A tryptophan flanked by leucines sits in the largely helical binding site of the target, a MarR family winged helix-turn-helix transcriptional regulator from Actinomycetes. The binder is an 82-residue minibinder.

Target sequence: MTQLHVMRARQLFRDLGLHPGHELLMMYLWDTGPRRQSDLAAAFDTDSASMTRTVQRLERAGFVRRRPDPSDGRATLVETTPAGMALRGQVEKLWADLEDVTTGDMTQDERRVLLHGLERVEDNLAARQRPDPASAD

Starting binder sequence: PSKKERMKEDLLQLKLDSLIIGIVDKLIAVMDLKEIEEEYGGSPLYDELKEEALEDAREAFQINAKYHEYEVKKIIEKYENQ

Co-folded model of the target and the binder:
Amino acid sequence: MTQLHVMRARQLFRDLGLHPGHELLMMYLWDTGPRRQSDLAAAFDTDSASMTRTVQRLERAGFVRRRPDPSDGRATLVETTPAGMALRGQVEKLWADLEDVTTGDMTQDERRVLLHGLERVEDNLAARQRPDPASAD
Amino acid sequence: PSKKERMKEDLLQLKLDSLIIGIVDKLIAVMDLKEIEEEYGGSPLYDELKEEALEDAREAFQINAKYHEYEVKKIIEKYENQ
């Protein structure tokens, strides 16, 4: 991965007013359609206050709106705006370009080796975070 | 290729995409923290801005992990319904 491609992603998010990670929340909404805010919190295993803050940021950026759920007026429904739908092409192109420049010239065997190596790194880091049985109190 | 082999190929690429997105998110967080330090390092606002950026980064990592789980579920359901 090159510094130029990271800088392109960072600049795109800044120009759009989109915090990192929030593009994946938008991708979820493009795929599922409107969702209750409580359902979003559950899907992403976040507490209610954190999801409220995230949805408020997306609403201030103009990509979603909140309104009462027609089936239950006490529930808040989060849905994409026309601006949020227009964002889809830019986000999809960004990730397609990233995939192309990182793994696009790899064979399936090379991809398997890369994934195995990354999984080993994750396993090694997890093992170092476990309590040492010899030092347990 | 068989149904099982196609599912494995889809899951392989999905996992690679998730890891690559995670790397990009981490690099963006590092660049944002560096920029905050450069602009506000001597300011009384620095600690607040730094902690906000760290919270945003942790949120990004959580969203990526849960989105990956959602996509895995979708792929499995796709092949179970064929």
């Amino acid at each position: 991965m090159t510094q130029l491609h990271v800088m392109r992603a960072r600049q795109l998010f800044r120009d759009l007013g989109l915090h990192p990670g929030h593009e994946l929340l938008m991708m979820y909404l493009w795929d599922t359609g409107p969702r209750r805010q409580s359902d979003l919190a559950a899907a992403f295993d976040t507490d209610s206050a954190s999801m409220t803050r995230t949805v408020q940021r997306l609403e201030r950026a103009g990509f979603v709106r909140r309104r009462p759920d027609p089936s239950d007026g006490r529930a808040t429904l989060v849905e994409t705006t026309p601006a949020g739908m227009a964002l889809r092409g830019q986000v999809e192109k960004l990730w397609a370009d990233l995939e192309d420049v990182t793994t696009g010239d790899m064979t399936q065997d090379e991809r398997r080796v890369l994934l195995h190596g990354l999984e080993r790194v994750e396993d090694n880091l997890a093992a170092r975070q476990r309590p040492d049985p010899a030092s347990a109190d | 290729p068989s149904k099982k082999e196609r599912m494995k190929e889809d899951l392989l690429q999905l996992k690679l995409d998730s890891l690559i997105i995670g790397i990009v998110d981490k690099l963006i967080a590092v660049m944002d923290l560096k920029e905050i330090e450069e602009e506000y390092g001597g300011s009384p606002l620095y600690d607040e801005l730094k902690e906000e950026a760290l919270e945003d980064a942790r949120e990004a990592f959580q969203i990526n992990a849960k989105y990956h789980e959602y996509e895995v579920k979708k792929i499995i359901e796709k092949y179970e319904n064929q």

Binder helix 1 runs from target L115 and L118, past W95, to R10 and R14. Helix 2 crosses the target's H19–G21 loop and reaches its F44, Y28 and D31. All structures and binding changes described here are computed, and none is measured in the laboratory. Each round is compared with the parent, the best design up to that point.

Round 1 tests E59K and K74H, and the variant is predicted to bind far worse than the parent. Binder E59 loses its hydrogen bonds to target H22 and T54, and K74 its salt bridge to target D31. Neither replacement finds a steady partner, so either loss could contribute.

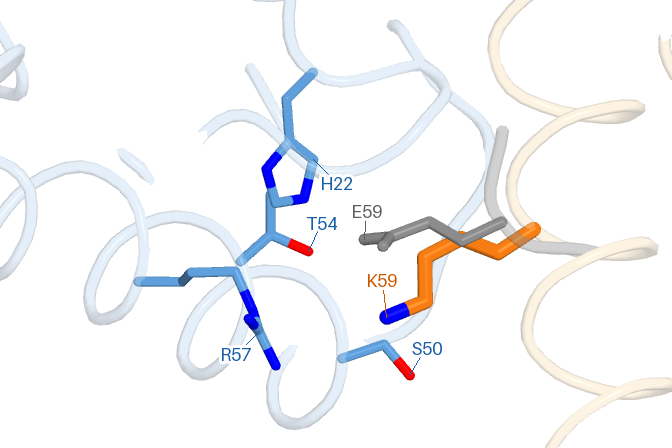
E59K is shown with the old side chain in gray, the new one in orange, and target H22, S50, T54 and R57 in blue. The close-ups each come from a single predicted structure, whose polar contacts are dashed; the description keeps to bonds found in a majority of the models.

Round 2, L12Y with A60Y: predicted binding deteriorates sharply. Binder Y12 keeps target L115 but trades R111 for R112. Where the small A60 rests on target P20, tyrosine spreads across H19–G21 and hydrogen bonds to H19, while binder E52 loses its salt bridge to target R57. The extra bulk may shift helix 2 despite the added contacts.

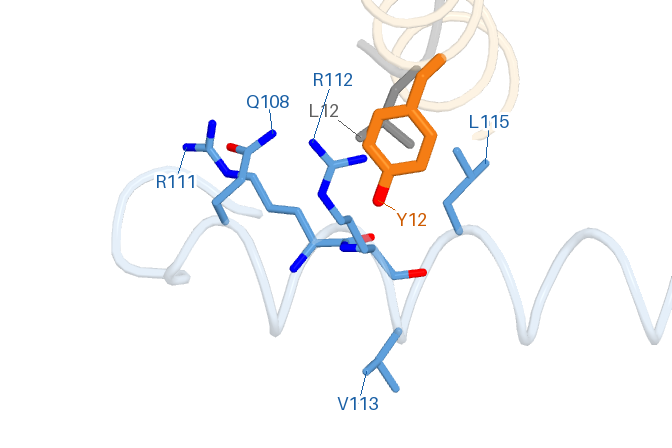
L12Y is shown near target R111, R112 and L115.

In round 3, D17R and I20R yield a binder modelled as tighter. Removing binder D17 relieves a like-charge approach to target E99, although R17 makes no steady contact. R20 retains isoleucine's packing on target L98 and T102, adds E99, and hydrogen bonds to T103. Both substitutions plausibly suit the nearby negative charge, and both are carried forward in the new parent.

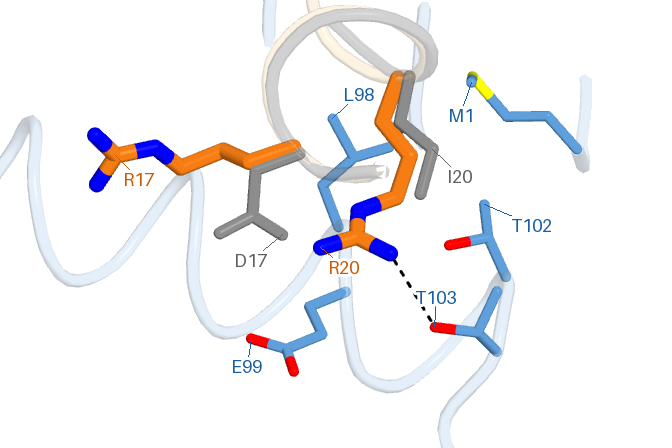
I20R and D17R are shown with target L98, E99, T102 and T103.

In silico, the round 4 substitutions E35Y and N64D should lower affinity greatly. Binder E35 forms salt bridges with target R10 and R14, whereas tyrosine only grazes R10. D64 still lies against target L24 but brings a negative charge close to target E122, a probable source of repulsion.

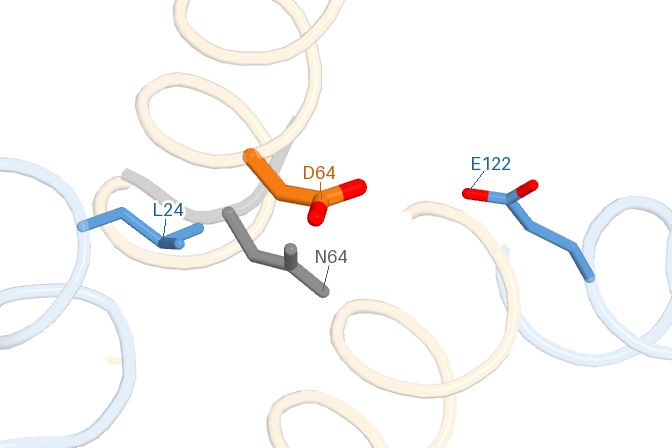
N64D is shown with target L24 and E122.

Round 5 tests L27Q and E35K, and the variant is predicted to bind about as well as the parent, which is retained. Binder Q27 preserves the contact with target V6. K35 replaces attraction to target R10 and R14 with like charge, and the contacts do not explain why this is tolerated.

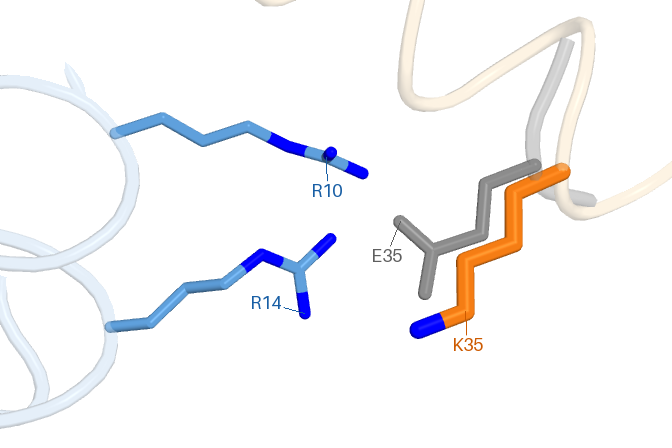
E35K is shown beside target R10 and R14.

Round 6, L12Y with D32W: computed binding falls far below the parent's. Binder Y12 remains against target L115. W32 gives up the aspartate's salt bridge to target R10 and lies on H19 and P20 instead, while binder K15 loses its bridge to target E122. Both variants bearing L12Y have fared badly, but neither isolates it.

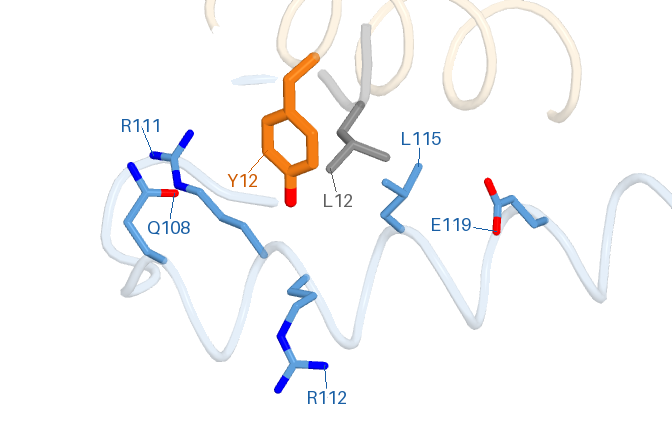
L12Y is shown among target R111, R112, L115 and E119.

In round 7, R20I and I21M yield a binder modelled as equivalent to the parent, and neither is kept. Binder I20 touches target E99 but lacks the hydrogen bond to T103, and M21 meets target L24 and W95 as isoleucine does. Binder R17 now forms a salt bridge with target E99, which may compensate for the missing arginine.

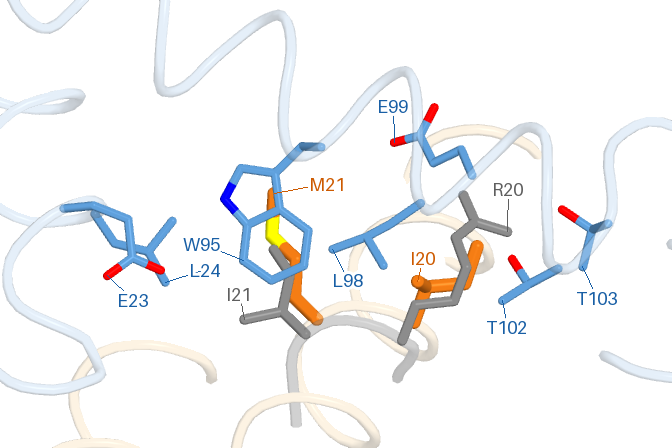
R20I and I21M are shown with target L24, W95, E99 and T103.

In silico, K8R and E55D in round 8 should leave affinity essentially unaltered. Binder position 8 has no steady target contact with either side chain, and shortening E55 removes only a glancing contact with target R53. Both substitutions conserve charge at the periphery, and the parent stands.

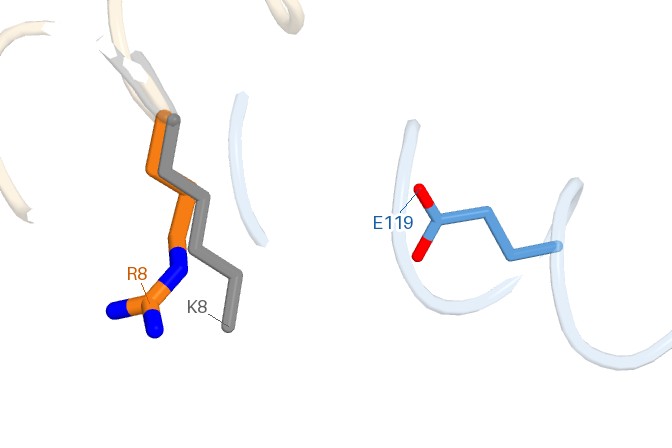
K8R is shown with target E119.

Round 9 tests D32E and I63M, and the variant is predicted to bind worse. Binder E32 keeps the charge but loses the salt bridge to target R10. M63 stays on target G21 and F44 while exchanging L24 for L25, and binder E59 loses its hydrogen bond to target H22. Shape therefore appears to matter even when the chemistry is conserved.

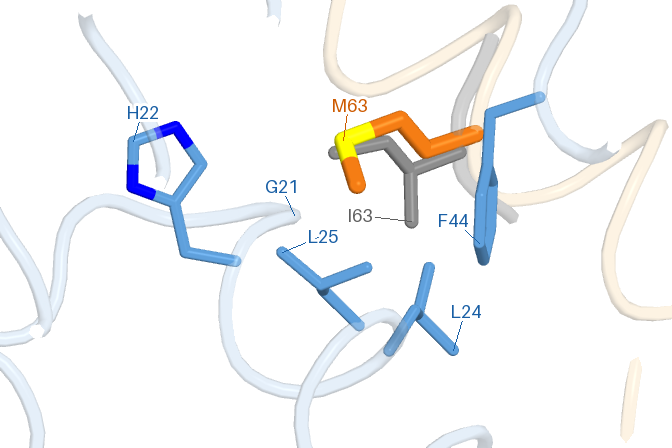
I63M is shown with target G21, H22, L24, L25 and F44.

Round 10, Q13N with V24T: predicted binding holds steady, and the parent is unchanged. Binder position 13 is marginal with either amide. Threonine, similar in size to valine, moves the contact at binder position 24 from target L98 to W95, which may amount to an even exchange.

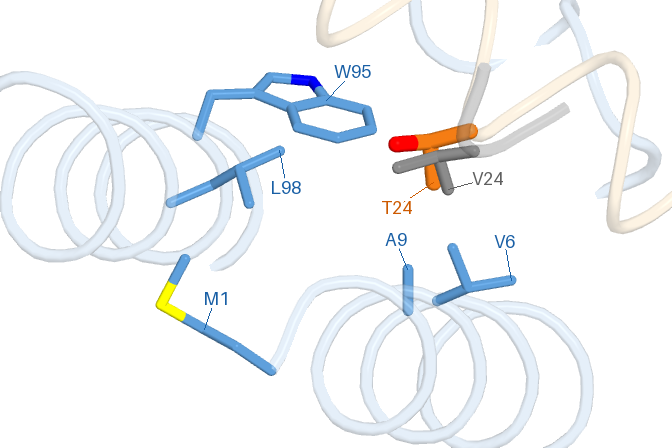
V24T is shown near target M1, W95 and L98.

In round 11, K8Y and L19H yield a binder expected to match the parent, and neither is adopted. Binder Y8 makes no lasting target contact. H19 rests on target L118 as leucine does, suggesting that this contact can accommodate a more polar side chain.

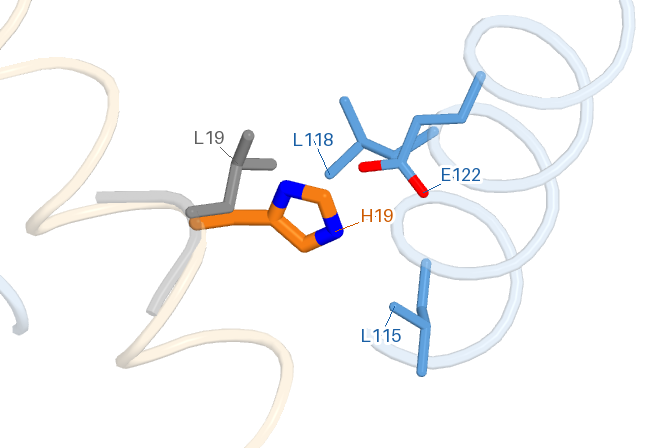
L19H is shown with target L115, L118 and E122.

In silico, the round 12 pair, R20Y and I63P, should reduce affinity severely. Binder Y20 keeps the packing on target L98, E99 and T102, with a hydrogen bond to T102 in place of T103. P63 abandons target G21, L24 and F44, and neighbouring Q62 loses its hydrogen bonds to the backbone of target F44 and D45. Proline, lacking a backbone NH, probably distorts helix 2.

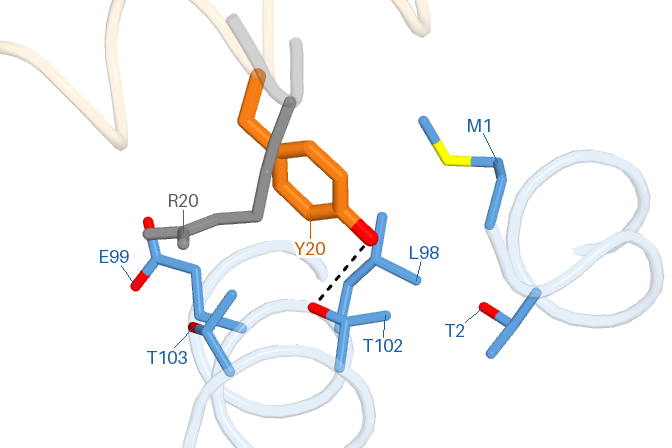
R20Y is shown with target L98, E99, T102 and T103.

Round 13 tests D32E and I63V, and the variant is predicted to bind less well. Here binder E32 maintains the salt bridge to target R10, and V63 keeps isoleucine's partners while adding target L25. The evident loss is again the hydrogen bond from binder E59 to target H22, perhaps reflecting altered seating of helix 2.

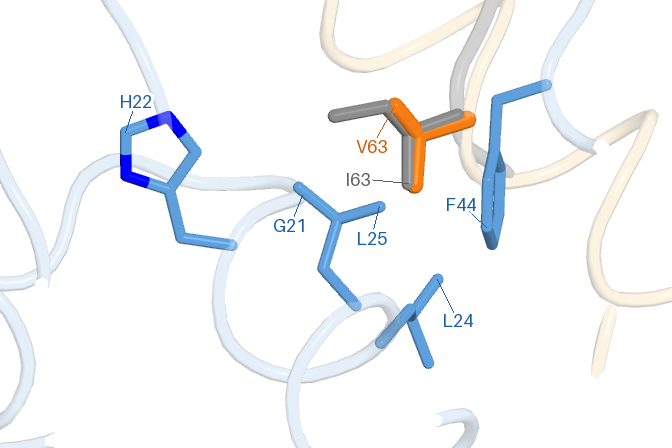
I63V is shown with target G21, H22, L24, L25 and F44.

Round 14, R20Y with I21T: modelled binding deteriorates. Binder Y20 hydrogen bonds to target T102 but gives up L98 and T103. The smaller, polar T21 retains target W95, yet both it and binder I63 lose target L24. Poorer hydrophobic coverage is a plausible cause.

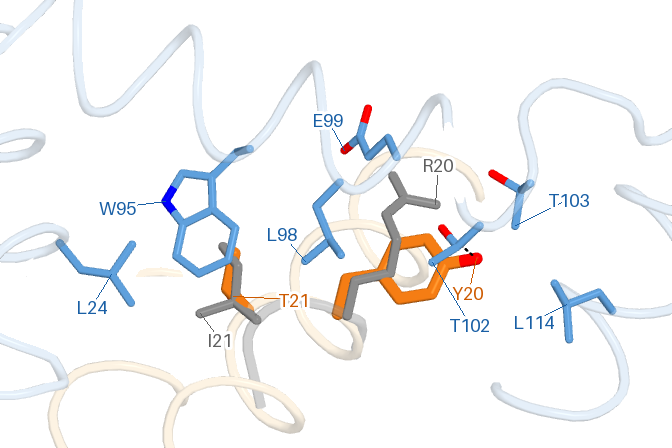
R20Y and I21T are shown with target L24, W95, L98 and T102.

In round 15, K15A and K74H yield a binder predicted to be looser. Alanine cannot reproduce binder K15's packing on target L118 or its salt bridge to E122, and H74 again forfeits the bridge to target D31. Each substitution removes a charge pair, and their effects cannot be separated.

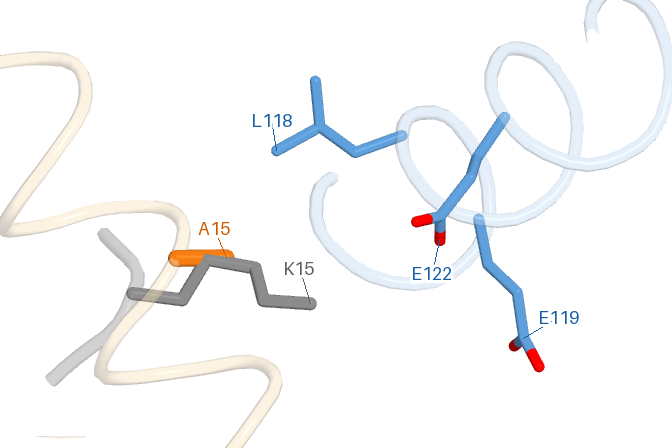
K15A is shown near target L118, E119 and E122.

In silico, Q13M and Y70H in round 16 should not appreciably change affinity, and the parent remains. Binder M13 gains packing against target R111. H70 covers less of the target than tyrosine but preserves the contact with Y28 and the hydrogen bond to D31, which may be the main requirements here.

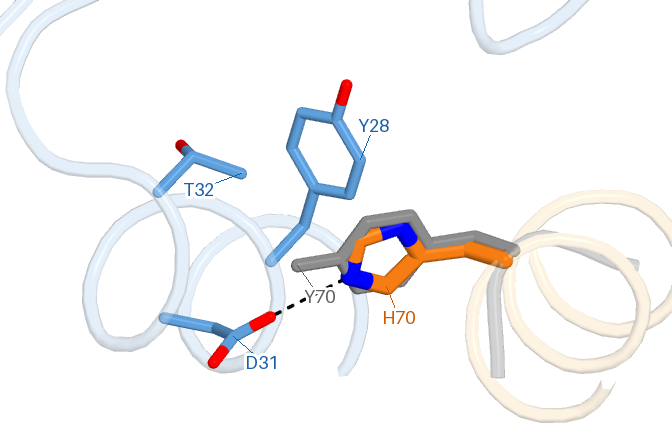
Y70H is shown with target Y28, D31 and T32.

Round 17 tests I28K and D56E, and the variant is predicted to bind far worse. In the parent, binder I28 nestles among target A9, R10, F13 and P20, and D56 pairs with target R53 and R57. The variant cannot be placed reliably on the target, so its contacts are unknown. Lysine in a largely nonpolar pocket beside an arginine is a possible explanation.

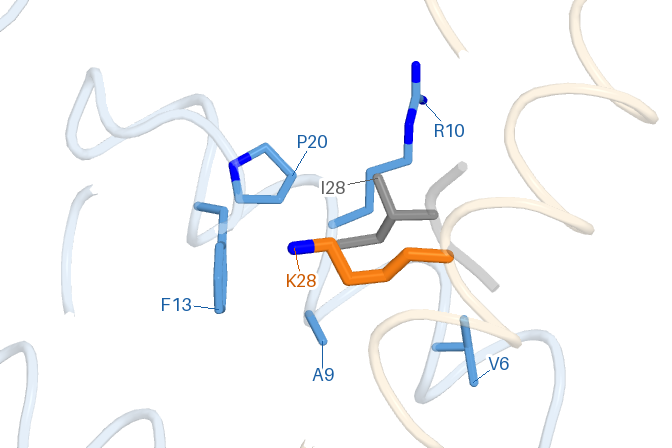
I28K is shown with target A9, R10, F13 and P20.

Round 18, E9R with I63V: computed binding drops steeply. Binder R9 loses only a faint contact with target Q108. V63 keeps target G21 and F44 but no longer reaches L24, and binder E59 once more loses its bond to target H22. Together with round 13, this casts suspicion on valine, although the contacts do not fully explain the larger decline.

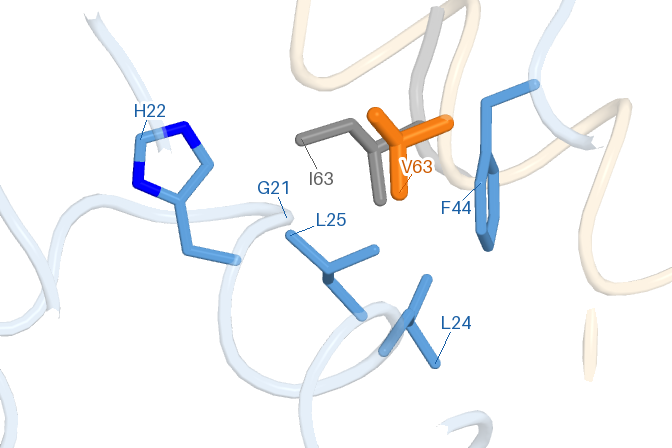
I63V is shown beside target G21, H22, L24 and F44.

In round 19, D25Y and L27K yield a binder modelled as tighter. Binder D25 places a negative charge near target E23. Tyrosine instead hydrogen bonds to E23 and the G21 backbone, and packs against target P20, G21, E23, L24 and W95. Binder K27 keeps target V6 and adds M1. Replacing repulsion with packing and hydrogen bonds is a likely benefit, though neither substitution is tested alone. Both are carried forward.

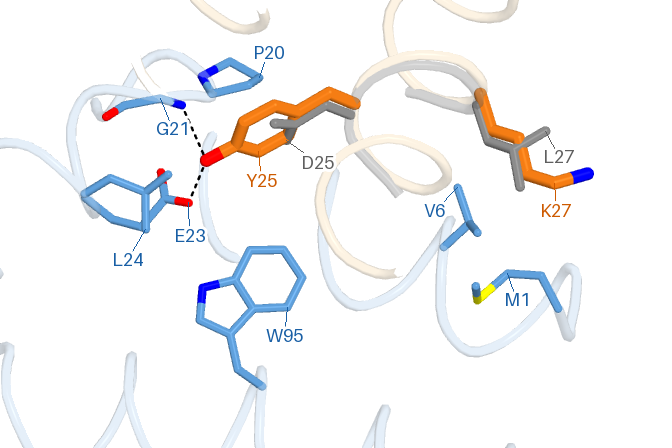
D25Y and L27K are shown with target M1, V6, P20, G21, E23, L24 and W95.

The best design overall is the round 19 variant, which carries D17R, I20R, D25Y and L27K. It is predicted to bind far better than the starting design, with a confidently modelled interface.

Final binder sequence: PSKKERMKEDLLQLKLRSLRIGIVYKKIAVMDLKEIEEEYGGSPLYDELKEEALEDAREAFQINAKYHEYEVKKIIEKYENQ

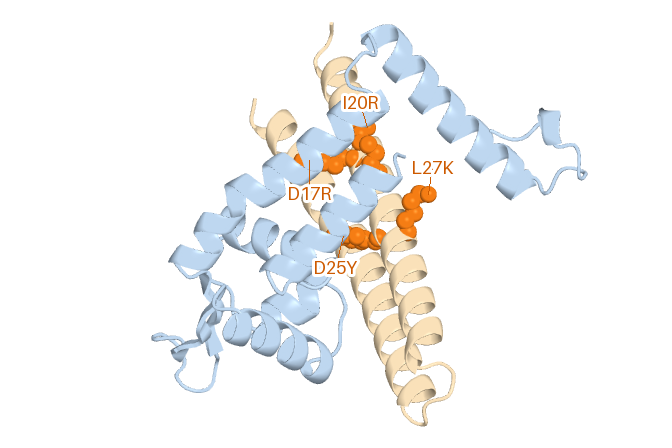
The final complex is shown with the target in pale blue, the binder in pale orange, and side chains that differ from the start as orange spheres.

On helix 1, the predictions favor a hydrophobic face bordered by charges that complement the target. Binder L12, L16 and L19 cover target L114, L115 and L118, binder I21 and V24 meet target W95, and binder I28 fills the pocket by target F13. Both improvements remove an aspartate facing a target glutamate. The favored combinations are arginines at binder positions 17 and 20, near target E99, and tyrosine at 25, near target E23 and W95, together with lysine at 27. Binder D32 and E35 pair with the target's R10 and R14 patch, although an acid at 35 appears dispensable.

On helix 2, the predictions favor keeping binder D56 and E59 for target R57, H22 and T54, a small residue at 60 against target P20, and isoleucine at 63 between target G21, L24 and F44. Binder Q62 bonds to the target backbone, the rings of binder Y67 and Y70 cover target Y28, and binder K74 pairs with target D31. Binder positions 8, 13, 19, 24, 55 and 70 tolerate the replacements tried.

Because substitutions come in pairs, individual liabilities are inferred. With that caveat, the predictions argue against bulky aromatics at binder positions 12, 32 and 60, lysine at 28, an acid at 64, removal of the charged contacts at 15, 59 and 74, and any tested replacement of I63.